# Side-chain changes in a minibinder against GreA

The starting design is an 89-residue helical minibinder that sits against transcription elongation factor GreA from the Patescibacteria group, mainly through its first and fourth helices.

Target sequence: MEYLTPEGLEKIKKELDYLKNIKRREIAERLRQAISFGDLTENASYREAKEAQSFMEGKIAKLEDLLRNTSVQKKEKTGWVQIGSVVLVSSNSHKEKFEIVGANEGNPIERKISYNSPLGQMLLDKPEGAFVEIDTPSGKVKYKIIKID

Starting design: SNFKMFKSKEELIEFIRKAAYFFFGPYGKEVAEEYVSMLRKIPFDVFMKRYMRKMEEVEEDIPPGAPPSDLEVMKTVLEAIEELIEEQQ

This is the structural model for those sequences.
Amino acid sequence: MEYLTPEGLEKIKKELDYLKNIKRREIAERLRQAISFGDLTENASYREAKEAQSFMEGKIAKLEDLLRNTSVQKKEKTGWVQIGSVVLVSSNSHKEKFEIVGANEGNPIERKISYNSPLGQMLLDKPEGAFVEIDTPSGKVKYKIIKID
Amino acid sequence: SNFKMFKSKEELIEFIRKAAYFFFGPYGKEVAEEYVSMLRKIPFDVFMKRYMRKMEEVEEDIPPGAPPSDLEVMKTVLEAIEELIEEQQ
Repeated sequence: MEYLTPEGLEKIKKELDYLKNIKRREIAERLRQAISFGDLTENASYREAKEAQSFMEGKIAKLEDLLRNTSVQKKEKTGWVQIGSVVLVSSNSHKEKFEIVGANEGNPIERKISYNSPLGQMLLDKPEGAFVEIDTPSGKVKYKIIKID
Repeated sequence: SNFKMFKSKEELIEFIRKAAYFFFGPYGKEVAEEYVSMLRKIPFDVFMKRYMRKMEEVEEDIPPGAPPSDLEVMKTVLEAIEELIEEQQ
């Protein structure tokens, strides 16, 4: 069972609705138009439409599987790191801020860390002031949790 | 400078994949492969020049002698890739 924020679930539902009710029909129309030319083995429009169809159907299957295996969790105000927390840590006098987010909501550029990642799992349920030693890709790092919002 | 230096595009790709999983879990794999695909279109020396310039700016905001975190390195790598791809348009 994976957890999402309410916002993350809604984004998945909207994307599924668009793919199933709009994009699928558009690609089916492109295929029908391409087929009208007769020679499918040398038809670039047909090949492109088939590739788009395969990509779209793969995306739909992945999103449907995600929905089947997902539960929604709201943030509650606690004294411990949870999904939805913004965590300020320090290491070597350097301070760094992470937002703990749902399973498919991670974003490296926005510093959003998935709760079910190795880093997320190490931070979950830790209180302010806790020290956490983490095996990162570049080696062991010791963080102190300075603040949880 | 105290930041991570990549010796080859292969080493960089491995870092992107490992870091994406470490920070973002199973769904980081898809994110990583998207950036790896973009990175393959960028000459390694061009990437390294941009990455090093951006990392020097990052070091201005941290204490002397302290290395940037792996998340800071990852963020900077991805930003460099995005900037270079956009400039090719």

At the end of helix 1, binder Y21, F22 and F23 cover a nonpolar patch formed by target I113, P118, L119, I134 and P137, while binder F24 lies against the target loop from G106 to P108. The backbone of this binder segment hydrogen bonds to target S114, S117 and L119. In helix 2, binder Y27 reaches target E2, A103 and N104. Along helix 4, binder D70 hydrogen bonds to target T136 and S138, L71 meets target F98, R111 and I113, and binder K75, L78 and E79 gather around target I109.

All structures and effects described here come from computation, with no experimental measurement behind them. Each step mutates the running best and is compared with it.

## Step 1: E79F

E79F leaves predicted binding essentially unchanged. The glutamate in helix 4 rests against target I109, whereas the phenylalanine finds no lasting partner, so the added nonpolar surface appears to go unused. The starting design remains the running best.

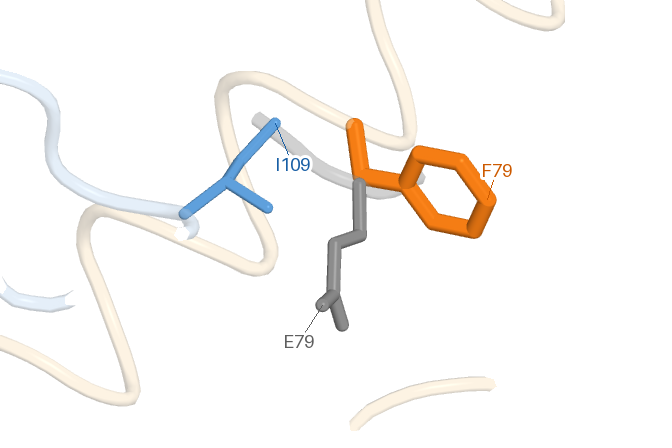
Binder mutation E79F beside target I109, with the old side chain in gray, the new one in orange and target residues in blue. Here and below, any dashes link polar atoms that lie close in one sampled model; the description keeps to bonds found in a majority of the models.

## Step 2: K75I

With K75I, predicted binding is stronger. The lysine touches only target I109, while the isoleucine lies against P108, I109 and R111. A branched hydrocarbon probably suits the proline and isoleucine better, and it also removes a positive charge near the arginine. K75I is carried forward.

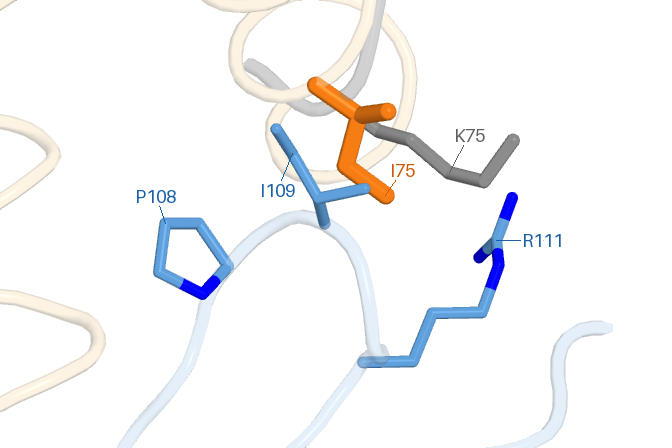
K75I with target P108, I109 and R111.

## Step 3: F15W and I62S

Together, F15W and I62S improve predicted binding. In helix 1, either aromatic residue at position 15 only grazes target P137. In a binder loop, I62 rests on target H94, which the serine scarcely reaches, and elsewhere binder I75 loses contact with target I109. These contacts do not explain the gain, and neither mutation can be credited alone. Both join the running best.

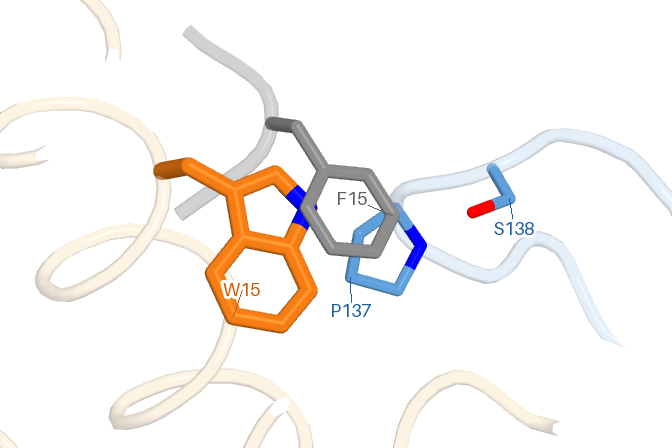
F15W near target P137 and S138.

## Step 4: E82I

Predicted binding is about the same after E82I. This helix 4 position lies at the rim of the interface, where glutamate and isoleucine alike only brush target I109. It seems too distant for a nonpolar side chain to help, and E82 stays.

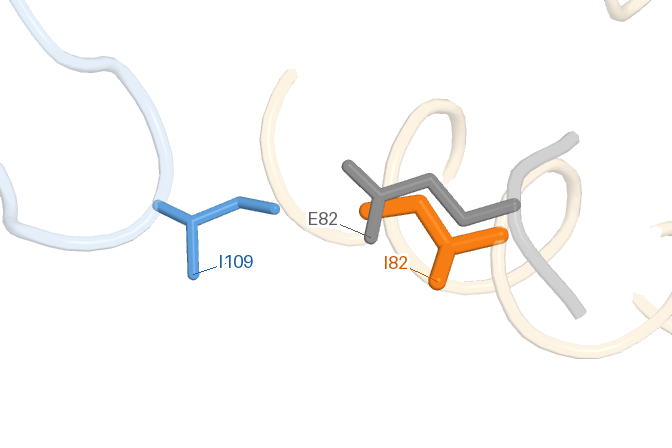
E82I and target I109.

## Step 5: D70E

D70E makes no appreciable difference to predicted binding. The aspartate hydrogen bonds to target T136 and to both the side chain and backbone of S138. The longer glutamate keeps the bonds to S138 and lies against T136 and P137, which suggests that this target loop accommodates either acid. The running best keeps D70.

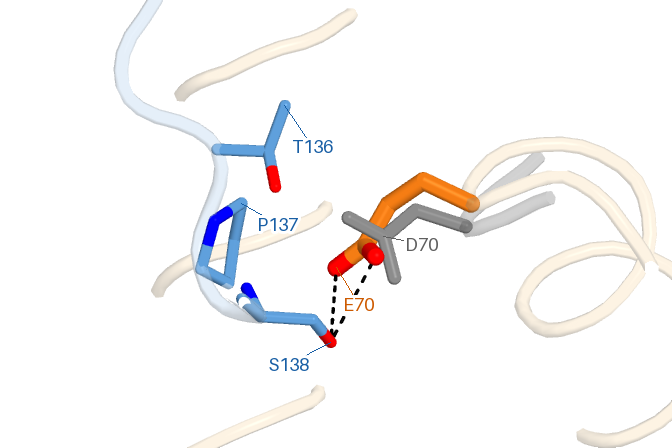
D70E beside target T136, P137 and S138.

## Step 6: G25Q

G25Q makes predicted binding much weaker. The glycine sits in the loop just after helix 1, lightly touching target N116, S117 and P118. Glutamine adds contact with target S117 and a backbone hydrogen bond to S114, so the contacts alone do not account for the loss. The turn may need the backbone freedom or small size of glycine, which is retained.

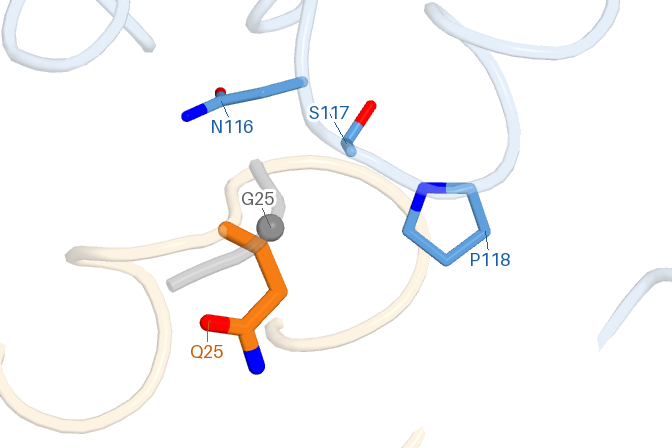
G25Q with target N116, S117 and P118.

## Step 7: E79Q

After E79Q, predicted binding is effectively unchanged. Glutamine leans on target I109 just as glutamate does, so the negative charge appears to matter little here. The mutation is not kept.

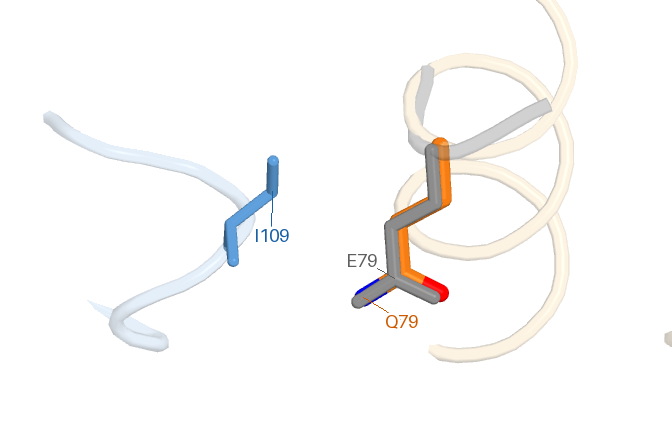
E79Q next to target I109.

## Step 8: Y27T

Y27T reduces predicted binding. In the running best, this helix 2 tyrosine spans target N104 and G106, but threonine reaches only N104. The short side chain probably cannot cover the target surface as the broad ring does, and Y27 stays.

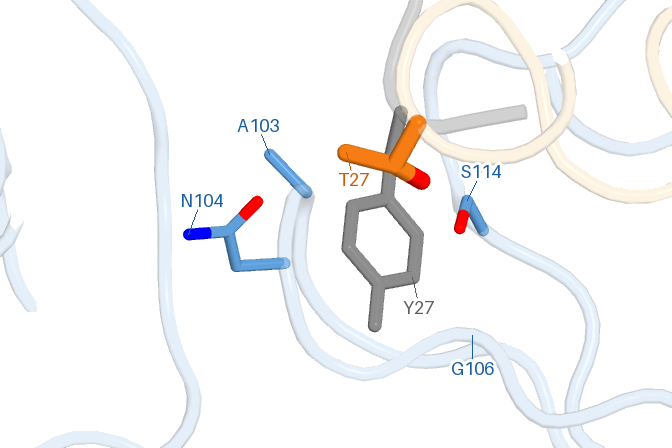
Y27T with target A103, N104, G106 and S114.

## Step 9: I75V

Predicted binding holds level with I75V. In the running best, the isoleucine's steady partner is target R111, while valine settles against I109 instead. Both are branched and nonpolar, so that character may count for more than exact length. I75 is retained.

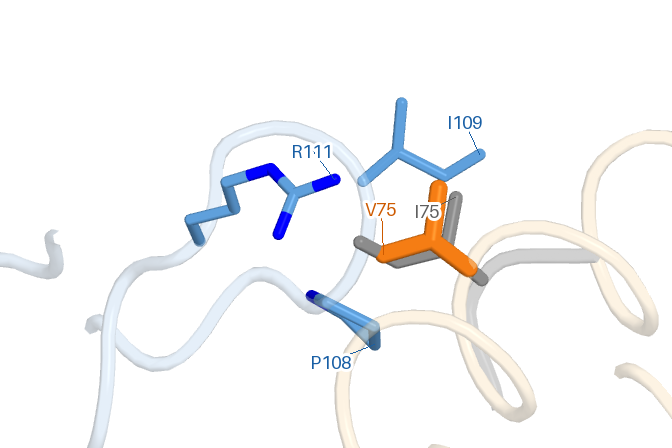
I75V beside target P108, I109 and R111.

## Step 10: F23E

With F23E, predicted binding is greatly reduced. The phenylalanine ring nestles against target I113 and L119. Glutamate loses both contacts, although the backbone hydrogen bonds to target S114 and S117 persist. The likely cost is the lost nonpolar packing, together with a charge placed where water has poor access. F23 stays.

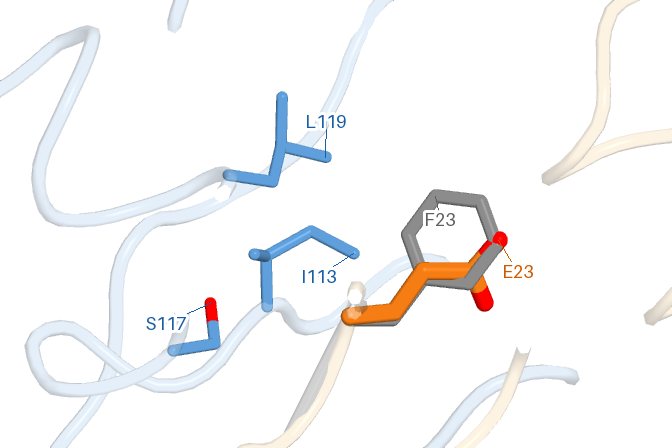
F23E with target I113, S117 and L119.

## Step 11: Y21M and E72N

The pair Y21M and E72N gives weaker predicted binding. In helix 1, the tyrosine lies on target P118, which methionine only skims. In helix 4, the glutamate's hydrogen bond to target H94 gives way to one from asparagine to target R111. Aromatic rings often pack well on proline, making the loss of Y21 a plausible cause, but the two effects cannot be separated. Neither mutation is kept.

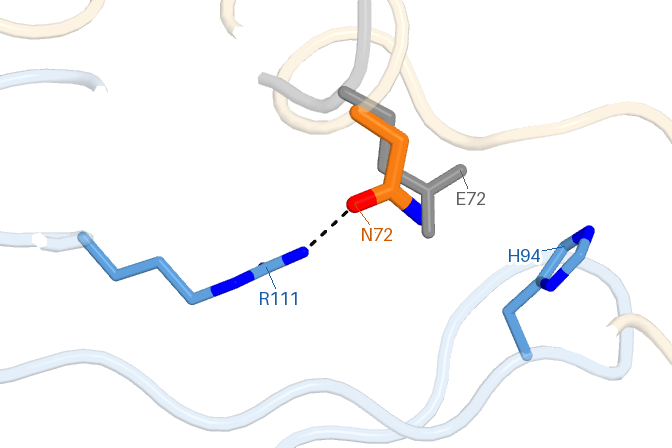
E72N with target H94 and R111.

## Step 12: F23E and D70S

Predicted binding is far weaker when F23E is combined with D70S. The glutamate touches target I113 this time but still misses L119. The serine hardly reaches target T136, P137 and S138, and the aspartate's hydrogen bonds disappear. Since F23E alone causes a large loss, this step says little about D70S. Both are set aside.

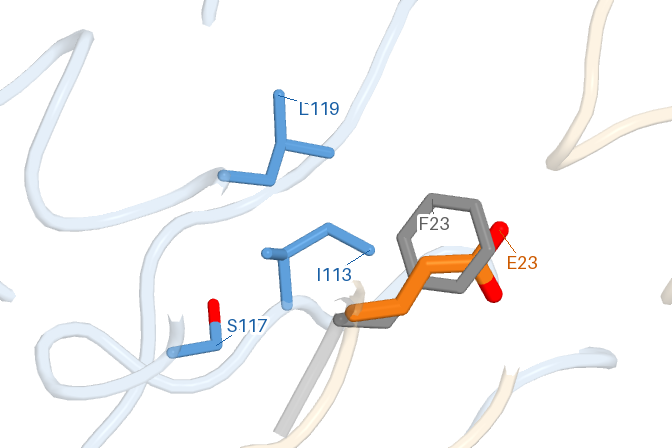
F23E, here paired with D70S, beside target I113, S117 and L119.

## Step 13: L71V

L71V weakens predicted binding. Both side chains reach from helix 4 to target F98, but other contacts shift: among them, binder F24 loses target I113 and binder Y27 loses target G106. The shorter valine may fill the space less well, and it is also less favorable in a helix. The running best keeps L71.

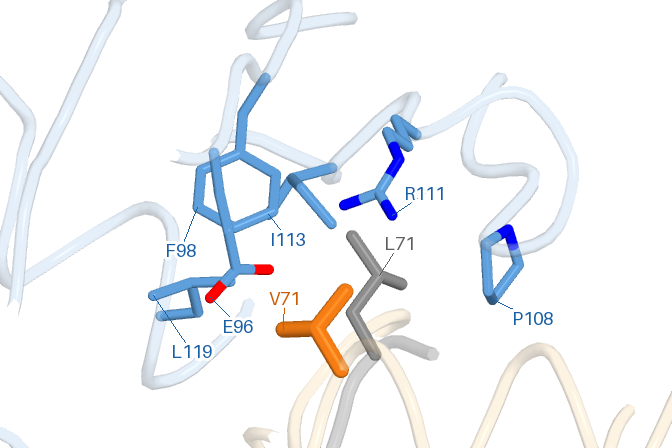
L71V among target E96, F98, P108, R111, I113 and L119.

## Step 14: Y27T and D70H

Y27T and D70H together reduce predicted binding sharply. The threonine loses target G106 and barely reaches N104. The histidine lies along target T136, P137 and S138 without the aspartate's hydrogen bonds. The loss exceeds that of Y27T alone, suggesting that histidine adds a cost in this pairing, though it is not tested by itself. Neither is carried forward.

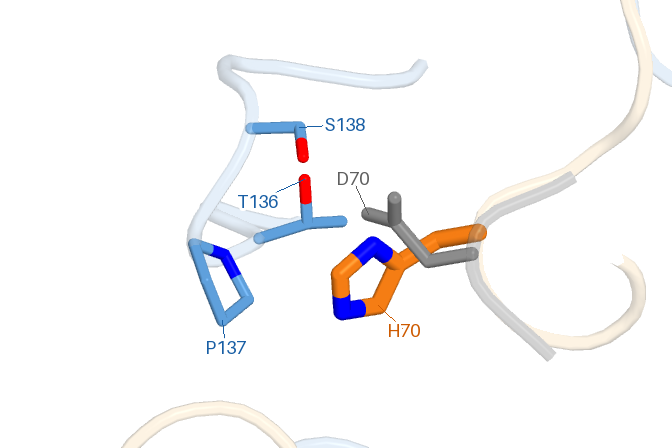
D70H beside target T136, P137 and S138.

## Step 15: D70Y

D70Y leaves predicted binding about where it is. Like histidine, tyrosine gives up the hydrogen bonds and rests against target T136, P137 and S138. Those bonds therefore appear replaceable, perhaps by the packing of a large ring, and their loss alone is unlikely to explain step 14. D70 remains.

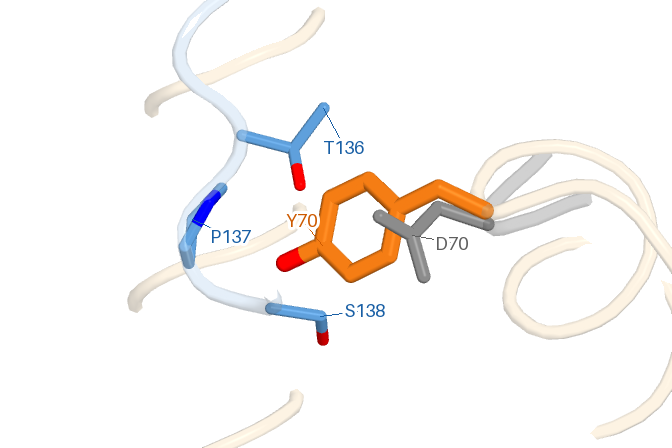
D70Y beside target T136, P137 and S138.

## Step 16: F24L

F24L strengthens predicted binding. At the end of helix 1, the phenylalanine contacts target G106, N107, P108 and I113. Leucine keeps only G106 and P108, along with the backbone hydrogen bond to target S114, but binder L71 and M74 now also reach P108. The smaller side chain may let helix 4 close in around the proline. F24L joins the running best.

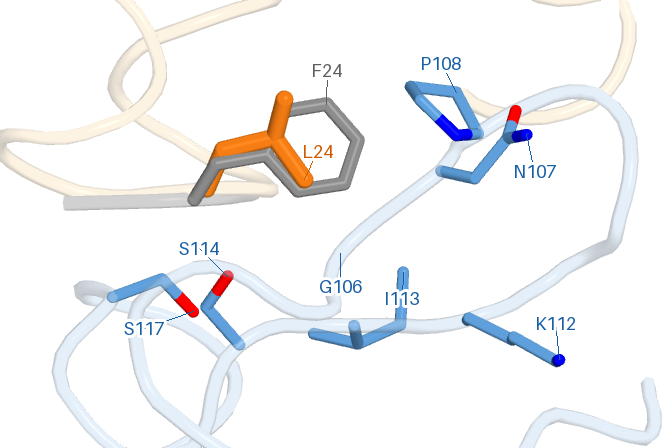
F24L with target G106, N107, P108, I113 and S114.

## Step 17: E82V

Predicted binding shows no real change with E82V. The glutamate only grazes target I109, and valine makes no persistent contact. As with isoleucine in step 4, a nonpolar residue seems to have little to engage here, so E82 stays.

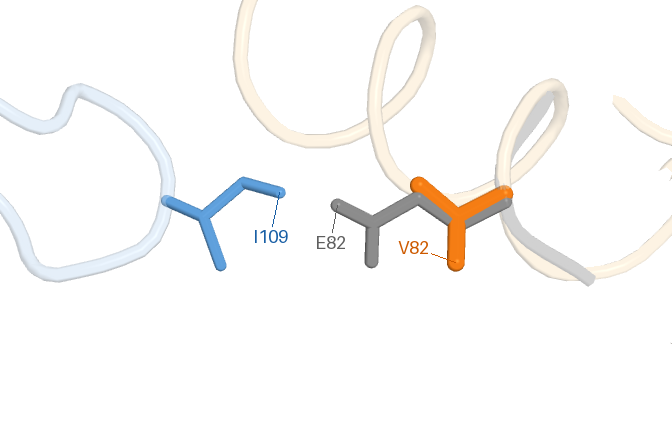
E82V and target I109.

## Step 18: S62Q

S62Q yields much the same predicted binding. Serine and glutamine both make only glancing contact with target H94, so the longer polar side chain finds no new partner from this loop. S62 is kept.

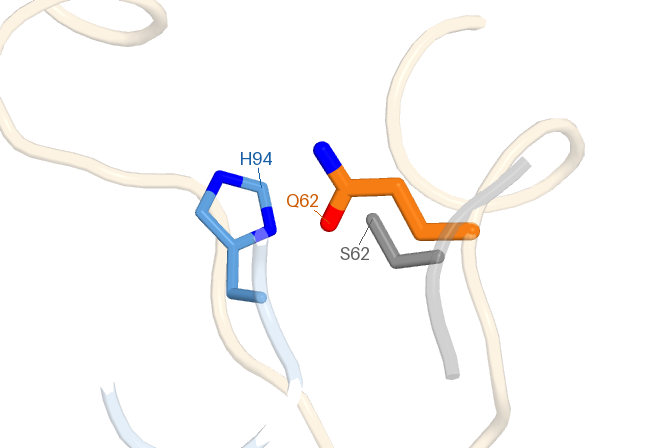
S62Q near target H94.

## Step 19: F23Y and L71K

With F23Y and L71K, predicted binding is much weaker. The tyrosine preserves the contacts with target I113 and L119 and the backbone hydrogen bonds, but brings a hydroxyl to a nonpolar patch. The lysine keeps target F98 and hydrogen bonds to the backbone of K97, yet it loses P108 and puts its positive charge close to target R111. Either mutation could be responsible, and neither is kept.

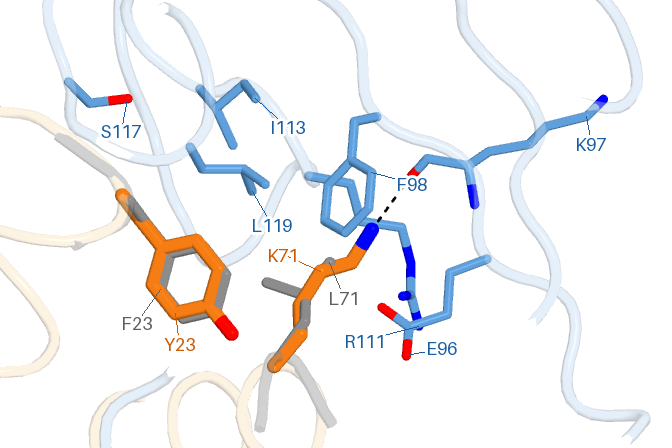
F23Y and L71K with target K97, F98, R111, I113 and L119.

## The design with F15W, F24L, I62S and K75I

The overall best design carries F15W, F24L, I62S and K75I. Its predicted binding is much stronger than that of the starting design, and its interface is modelled with confidence.

Final design: SNFKMFKSKEELIEWIRKAAYFFLGPYGKEVAEEYVSMLRKIPFDVFMKRYMRKMEEVEEDSPPGAPPSDLEVMITVLEAIEELIEEQQ

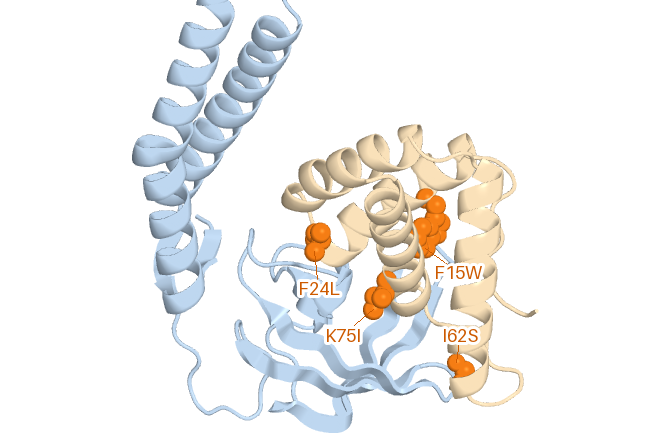
The whole final complex, with the target in pale blue, the binder in pale orange and the side chains that differ from the start as orange spheres.

## What GreA wants from a binder

The predictions favor a nonpolar cluster at the end of binder helix 1, anchored by backbone hydrogen bonds to target S114, S117 and L119. Aromatic residues at binder positions 21 to 23 cover target I113, P118 and L119, while leucine does better than phenylalanine at 24. Just beyond, glycine is preferred to glutamine at 25 and tyrosine to threonine at 27.

On helix 4, they favor leucine at 71 and isoleucine or valine at 75, which work with binder M74 and L78 to cover target F98, P108 and I109. Binder position 70 accepts aspartate, glutamate or tyrosine, and the mutations tried at 79 and 82 make little difference. Binder W15 and S62 are favored as a pair, with glutamine serving about as well at 62.

The clearest things to avoid in the binder, according to the predictions, are an acid at 23, glutamine in the turn at 25, and the shorter threonine at 27 or valine at 71. The pairs Y21M with E72N, Y27T with D70H, and F23Y with L71K are also disfavored.